Designing a minibinder against 8-oxo-dGTP diphosphatase

The target was 8-oxo-dGTP diphosphatase from Verrucomicrobiales.

Target sequence: MINVVCAVIQDDDGRVMACQRSEHQSHAGKWEFPGGKVETGEDPRDALRREIREELGCEIEVGDRLPEVKHDYGDVAICLIPFVCRLGEGAEPVPHEHAAVRWLEEGDFPSLDWAEADIPIWRHWIGGQ

Starting binder sequence: QPPSPVAREQLKGLARSLIRLQRRIAANGGSPEQLAKFARISRRLHERARKHGFTEEELAAFVRAESREIAAEQ

Structure prediction before any mutation:
């Protein structure tokens, strides 16, 4: 089981960032919440800040943890741990690793081709459950 | 019924955006763009709060609590 963190990043208007996987990644073209693997001995929130700096070139404020999603790819299983986040003041994210970034309104989530593990996360977010 | 933890996080995000924008407006007089943004975020906050059953009094208390939290972070 590999621990992976991801960020549900809100902008000032309460929109949420989604990132499209690049051609150089598995599941190319799928949409996801940005994040990455937690390294041995690393605090999950610190891992998330590190991954967002690498992927988007910006700082985030990391808040509360959301329910995790366990997903089995057959050859590896992951525990995807989402956190509620906000952009740091003055942050201007730039997709260094993703093909695209979109800011989603509540109704936009179902319209994207999401990575399978990320679907329970956004359904929880918009359902308020 | 109290709103779900997710609903509270959504309200918290909008409330904090509104509070920080108000501080910038107070500090520098508020451009037309800032005032329009303030009105938009305020409207979104109230709509979201009503969706989750907040009264106007409960929302005002929620915003005051968030304002105190932001001040404490300074």
């Amino acid at each position: 089981m590999i621990n992976v963190v991801c960020a549900v990043i809100q902008d000032d208007d309460g929109r949420v960032m989604a990132c499209q996987r690049s051609e150089h990644q598995s599941h190319a073209g799928k949409w996801e919440f940005p994040g990455g693997k937690v390294e041995t001995g690393e605090d999950p929130r610190d891992a998330l800040r590190r991954e967002i700096r690498e992927e988007l070139g910006c700082e985030i404020e990391v808040g509360d943890r959301l329910p995790e999603v366990k997903h089995d790819y057959g050859d590896v299983a992951i525990c995807l741990i989402p956190f509620v986040c906000r952009l740091g003041e003055g942050a201007e994210p730039v997709p260094h690793e993703h093909a695209a970034v979109r800011w989603l309104e509540e109704g936009d989530f179902p319209s994207l081709d999401w990575a399978e593990a990320d679907i329970p996360i956004w359904r929880h977010w918009i359902g308020g459950q | 019924q109290p709103p779900s933890p997710v609903a509270r996080e959504q309200l918290k995000g909008l409330a904090r955006s509104l509070i920080r924008l108000q501080r910038r407006i107070a500090a520098n007089g508020g451009s037309p763009e800032q005032l329009a943004k303030f009105a938009r975020i305020s409207r979104r906050l109230h709509e979201r709060a009503r969706k989750h059953g907040f009264t106007e009094e409960e929302l005002a208390a929620f915003v005051r609590a968030e304002s105190r939290e932001i001040a404490a972070e300074q």

All structures and outcomes here are a model's predictions, plausible but untested by experiment.

1. Replacing the binder's Glu9 with Lys, Arg20 with Gln and Arg40 with Gly gave a variant that scored far below the starting design, which remained the incumbent. Glu9 had sat uncomfortably near target Asp64, while the arginines had formed salt bridges with target Glu61 and Asp13. The variant could not be placed reliably, but losing those bridges probably outweighed any relief of repulsion.

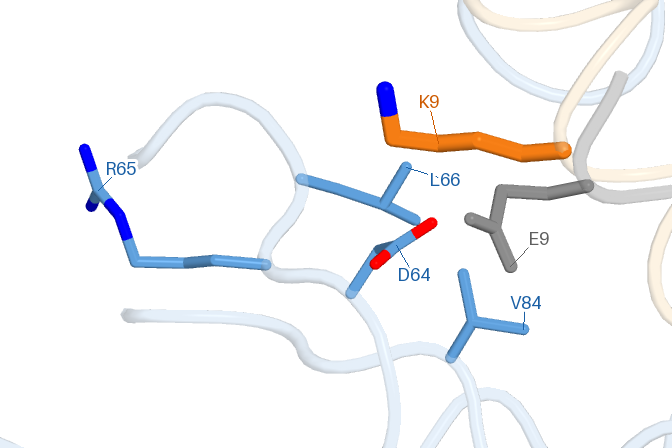
Glu9 to Lys near target Asp64 and Val84, with the old side chain gray, the new one orange and target residues blue. Each close-up shows one of several predicted models, with close polar atoms joined by dashes; the discussion ignores those that don't recur across predictions.

2. Pro3 to Leu, Arg24 to Lys and Glu69 to Gln increased predicted affinity, making this variant the incumbent. Lys24 preserved the salt bridge to target Glu89, and the other two positions had no lasting contact before or after. Elsewhere, binder Arg48 gained a bridge to target Glu106, while hydrogen bonds to target Arg86 disappeared. These contacts did not clearly explain the gain.

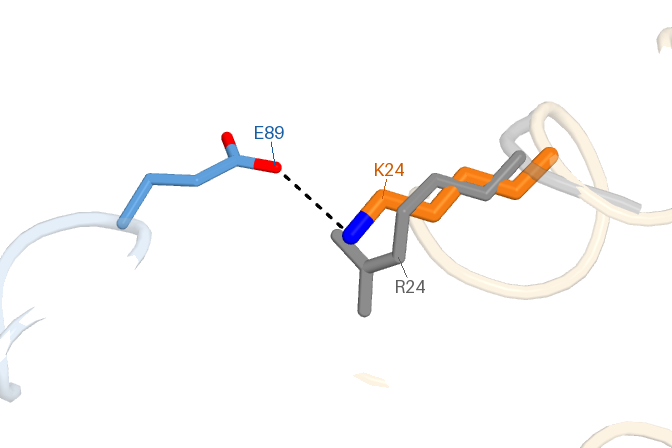
Arg24 to Lys beside target Glu89.

3. Gln10 to Pro, Leu14 to Met, Arg44 to Trp and His52 to Thr were far inferior by the score. The binder shifted, and although Met14 touched more of the target, Trp44 lost the arginine's bridges to target Asp13 and Glu105. Pro10 gave up a hydrogen bond to the backbone of target Trp125 and may also have strained the first helix.

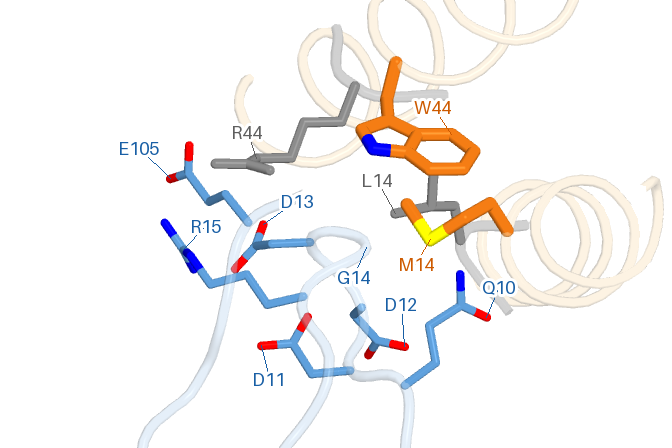
Leu14 to Met and Arg44 to Trp around target Asp12, Asp13, Gly14 and Glu105.

4. Pro5 to Leu, Glu9 to Gln and Ser67 to Ala scored above the incumbent and were carried forward. On the first helix, Leu5 made a new hydrophobic contact with target Leu66. Gln9 surrendered a salt bridge to target Arg86 but turned the repulsion from target Asp64 into a hydrogen bond, and rested against target Trp125. Either replacement could have helped, while Ala67 lay away from the interface. The hydrogen bonds to target Arg86 also returned.

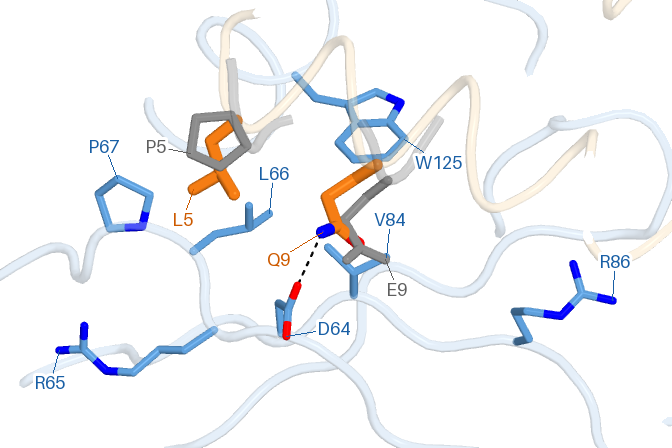
Glu9 to Gln and Pro5 to Leu near target Asp64, Leu66 and Trp125.

5. With Leu5 to Ser, Gly13 to Asp, Ser17 to Asn and Arg44 to Ile, predicted affinity decreased sharply, and no dependable binding arrangement emerged. Binder Gly13 and Ser17 had both hydrogen-bonded to target Arg86, so larger residues may have crowded that close approach. The variant also removed the leucine that met target Leu66 and the charge facing target Glu105.

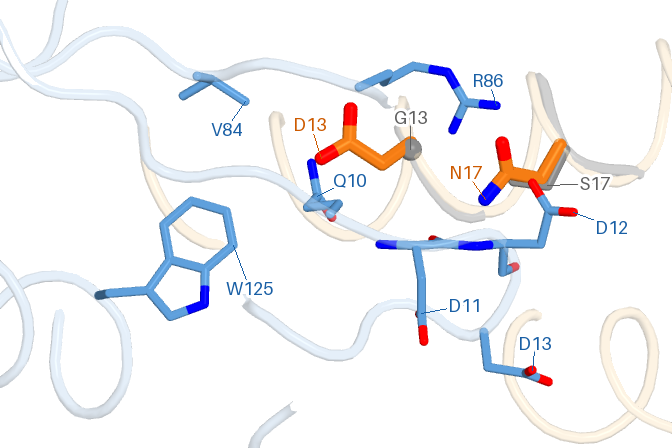
Ser17 to Asn and Gly13 to Asp, overlaid on the incumbent's pose near target Asp12 and Arg86.

6. Gln9 to His, Ser17 to Thr and Arg20 to Gln scored far below the incumbent. His9 and Thr17 reproduced their predecessors' contacts, but neutral Gln20 lost the salt bridge to target Glu61, and the bridge from binder Arg48 to target Glu106 vanished too. That made position 20 the likeliest cause, though it was not tested alone.

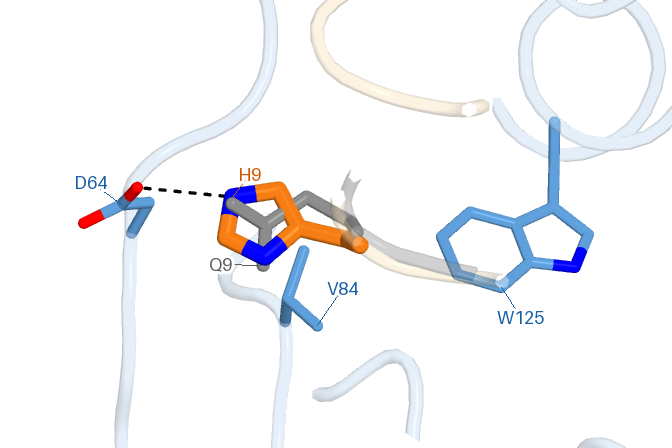
Gln9 to His among target Asp64, Val84 and Trp125.

7. The variant with Leu14 to Ile, Arg20 to Tyr and Arg44 to His was greatly inferior by the score, and its placement was uncertain. Leu14 had leaned on target Asp13, and the arginines had paired with target Glu61 and Glu105. Tyrosine and mostly neutral histidine were presumably poor substitutes opposite those acids.

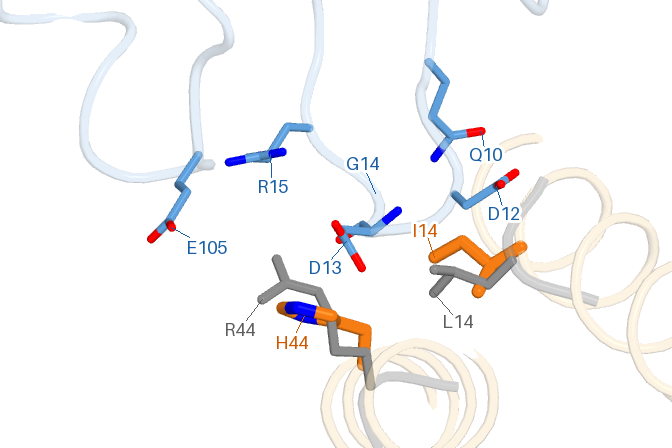
Arg44 to His and Leu14 to Ile near target Asp13 and Glu105.

8. Val6 to Tyr, Gln9 to Ile, Ser17 to Arg and Arg40 to Met brought a large decrease in predicted affinity, with no trustworthy complex to inspect. Isoleucine could not supply glutamine's hydrogen bond to target Asp64, nor methionine the bridge to target Asp13. Arg17 may also have been repelled by target Arg86, the serine's former partner.

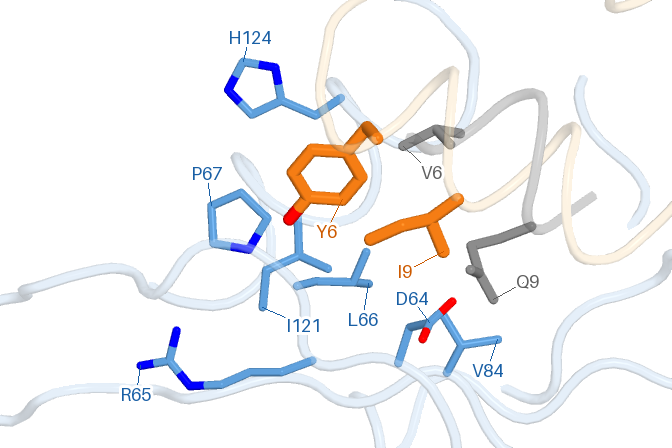
Val6 to Tyr and Gln9 to Ile near target Asp64, Val84 and His124.

9. Ser4 to Thr, Val6 to Gly, Arg43 to Ala and Arg48 to Lys were superior by the score and joined the incumbent. Gly6 only grazed target His124 and Trp125, where valine had nestled, but binder Leu5 now reached target Pro67 and His124. Removing bulk may have let the leucine settle in. Thr4 lost a hydrogen bond to target Gly128, Lys48 kept the bridge to target Glu106, and position 43 stayed out of contact.

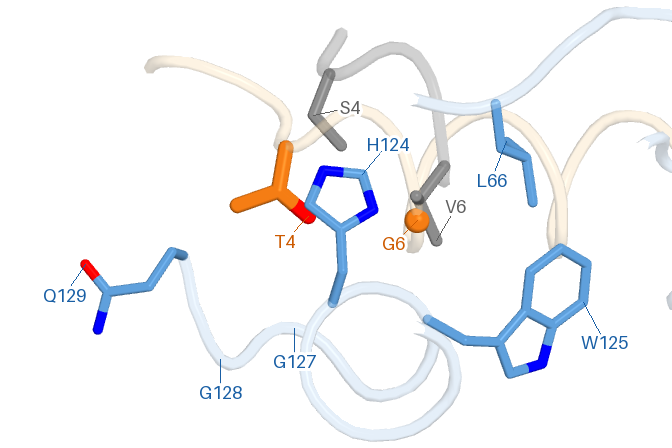
Val6 to Gly and Ser4 to Thr near target His124, Trp125 and Gln129.

10. Leu5 to Gln, Leu14 to Gln and Arg20 to Lys scored below the incumbent. Polar Gln5 lost touch with target Leu66, while Gln14 stayed against target Asp13. Lys20 retained a positive charge yet only brushed target Glu61, suggesting that this bridge depended on arginine's longer reach.

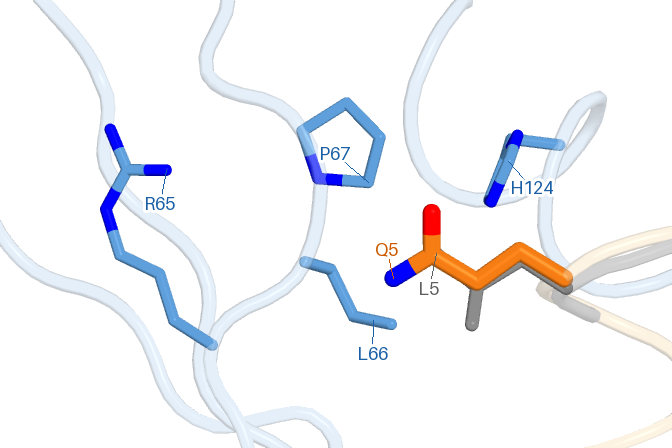
Leu5 to Gln beside target Leu66, Pro67 and His124.

11. After Gln9 to Glu, Arg40 to Pro and Lys51 to Arg, predicted affinity decreased steeply. Glu9 restored the repulsion from target Asp64. Pro40 lost the bridge to target Asp13 and may have distorted the second helix, since binder Lys37 also let go of target Asp12. A new bridge from Arg51 to target Glu106 did not compensate.

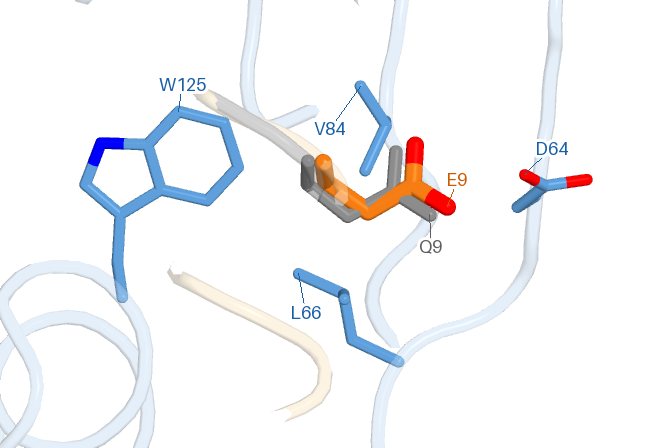
Gln9 to Glu near target Asp64, Val84 and Trp125.

12. Leu5 to Pro, Ala7 to Met, Lys37 to Ser and Lys48 to Met proved far inferior by the score. Met7 found target Ile126 and Gly127, but Pro5 lost target Leu66 and Pro67. Removing the lysines broke their bridges to target Asp12 and Glu106, and those to target Glu61 and Glu89 went as well. The added contacts apparently could not offset such widespread losses.

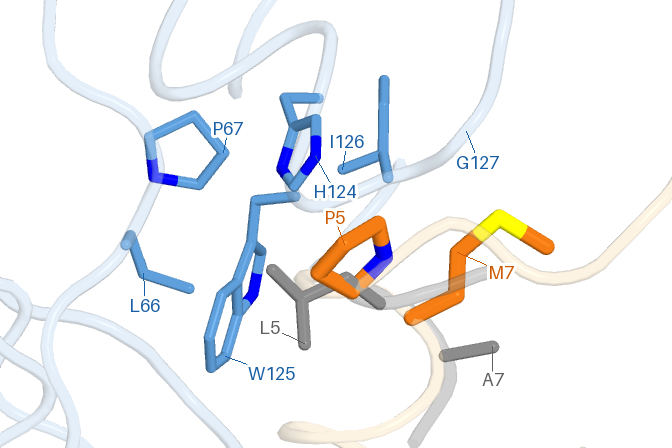
Leu5 to Pro and Ala7 to Met near target Leu66, His124 and Ile126.

13. Combining Leu14 to Ile, Arg20 to Leu and Arg44 to Asp scored far below the incumbent and left the binding geometry unresolved. Leu20 offered no charge to target Glu61. Asp44 put an acid where arginine had engaged target Asp13 and Glu105, probably turning attraction into repulsion.

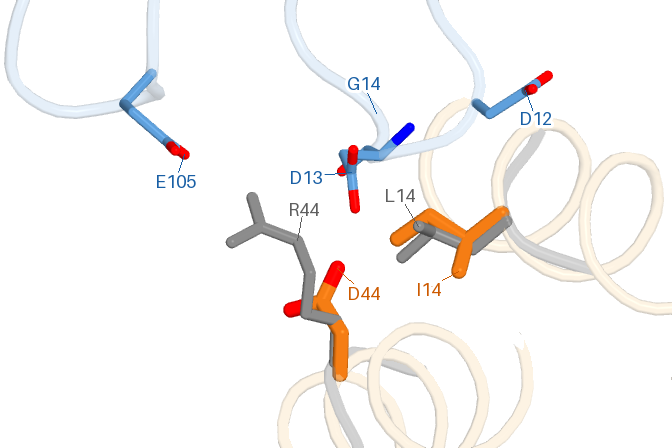
Arg44 to Asp and Leu14 to Ile, overlaid on the incumbent's pose near target Asp13 and Glu105.

14. Arg20 to Met, Lys24 to Glu and Lys48 to Glu greatly decreased predicted affinity. The original residues had paired with target Glu61, Glu89 and Glu106, respectively. No convincing complex was found, as might be expected when positive charges facing an acidic surface are removed or reversed.

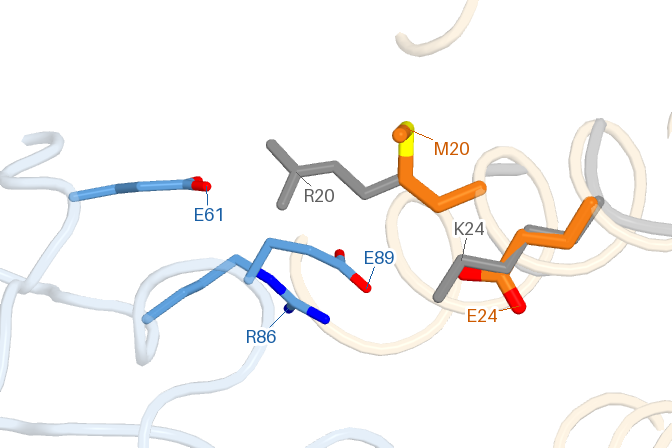
Arg20 to Met and Lys24 to Glu, overlaid on the incumbent's pose near target Glu61 and Glu89.

15. The variant carrying Gln9 to Met, Gln10 to Tyr, Lys12 to Tyr and Ser17 to Glu scored far below the incumbent and could not be positioned with any certainty. Gln9 and Lys12 had held target Asp64, while Gln10 and Ser17 had hydrogen-bonded to the target backbone at Trp125 and Asp12. The replacements likely dismantled this polar network along the first helix.

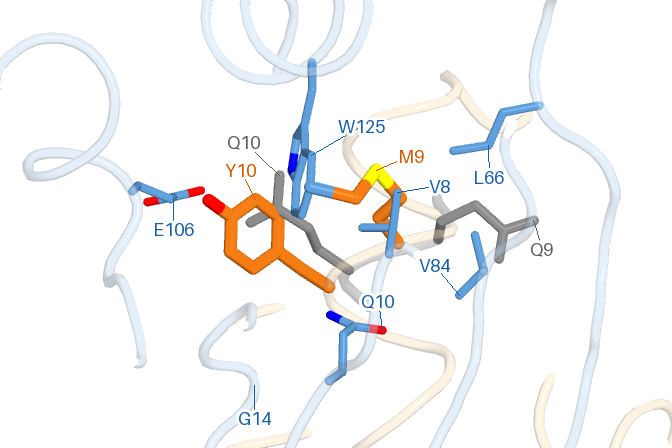
Gln9 to Met and Gln10 to Tyr near target Leu66, Val84 and Trp125.

16. Leu5 to Pro, Gln9 to Glu and Glu66 to Gln were much inferior by the score. The first two reversed replacements from variant 4: Pro5 lost target Leu66, and Glu9 again faced the like charge of target Asp64. Bridges to target Glu61 and Glu89 also lapsed. Binder position 66 made no lasting contact, so the result supported the value of Leu5 and Gln9 as a pair.

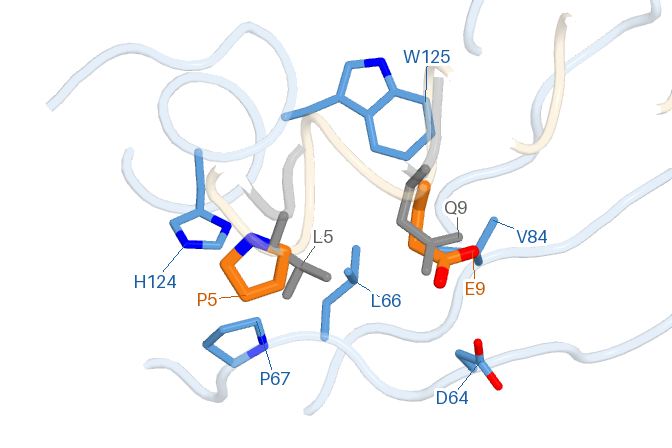
Gln9 to Glu and Leu5 to Pro near target Asp64, Leu66 and Pro67.

17. With Leu5 to Ala, Ala7 to Trp and Gln9 to Asn, predicted affinity decreased. Ala5 no longer reached target Leu66 or Pro67, and Trp7 merely skimmed the surface despite its size. Asn9 stayed against target Val84 and Trp125 but lost the hydrogen bond to target Asp64, plausibly because it is one carbon shorter than glutamine.

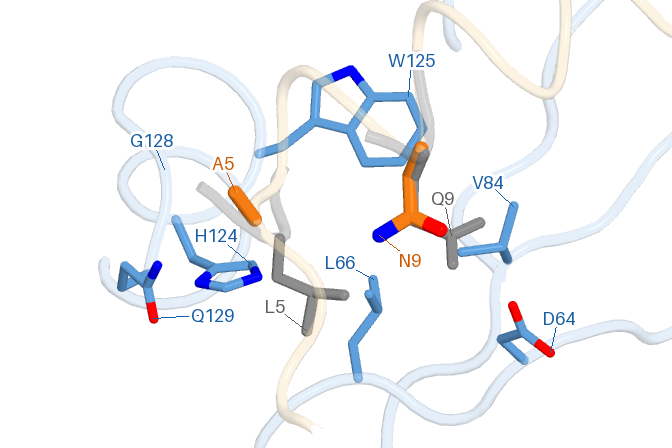
Gln9 to Asn and Leu5 to Ala near target Asp64, Leu66 and His124.

18. Arg20 to Tyr, Arg44 to Glu and Lys51 to Asn scored far below the incumbent, without a reliable docked structure. Lys51 had hardly touched target Glu106, so the arginines were probably the costlier losses. They had bridged to target Glu61 and Glu105, and Glu44 would be expected to repel the latter.

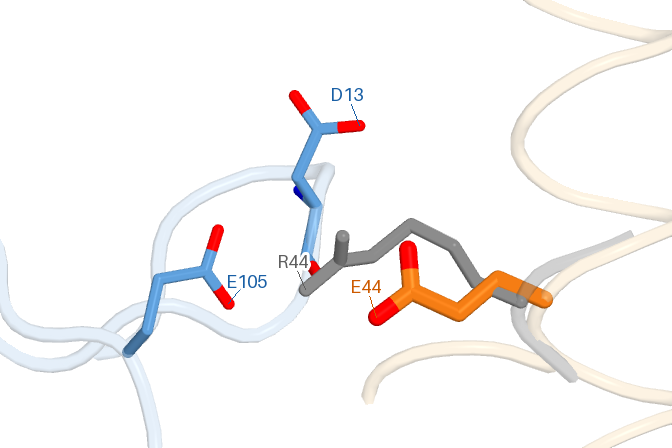
Arg44 to Glu, overlaid on the incumbent's pose near target Asp13 and Glu105.

The best design was variant 9, which scored far above the start and had a confidently predicted interface. It accumulated Leu3, Lys24 and Gln69 from variant 2, Leu5, Gln9 and Ala67 from variant 4, and its own Thr4, Gly6, Ala43 and Lys48.

Final binder sequence: QPLTLGARQQLKGLARSLIRLQRKIAANGGSPEQLAKFARISARLHEKARKHGFTEEELAAFVRAEARQIAAEQ

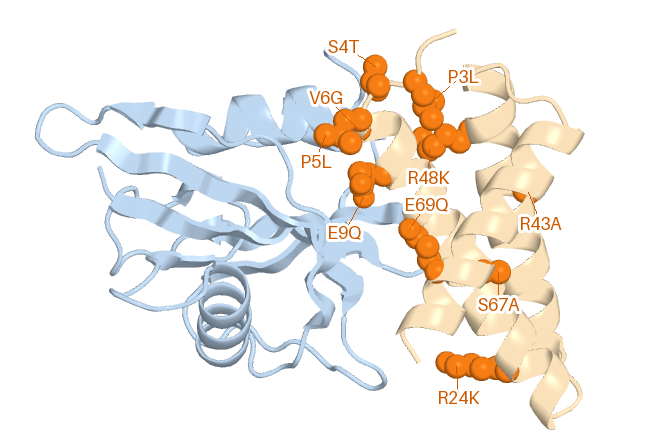
The final complex, with the target pale blue, the binder pale orange and side chains that differ from the start as orange spheres.

Because replacements always came in groups, the preferences at individual positions are inferences. Above all, the predictions favored positive binder residues opposite the target's acids: Lys12 with Asp64, Arg20 with Glu61 and Lys24 with Glu89 along the first helix, then Lys37 with Asp12, Arg40 with Asp13, Arg44 with Glu105 and Lys48 with Glu106 along the second. Lysine sufficed at binder positions 24 and 48, whereas every variant that replaced Arg20, Arg40 or Arg44 scored lower.

The predictions also favored a hydrophobic Leu5 against target Leu66, Pro67 and His124, and a neutral Gln9 long enough to hydrogen-bond to target Asp64. Binder Gln10 held the target backbone, Leu14 lay against target Asp13, and the small Gly13 and Ser17 fitted close to target Arg86. The model disfavored variants that set acids against acids, put proline in the contacting helices, or traded salt bridges for hydrophobic bulk.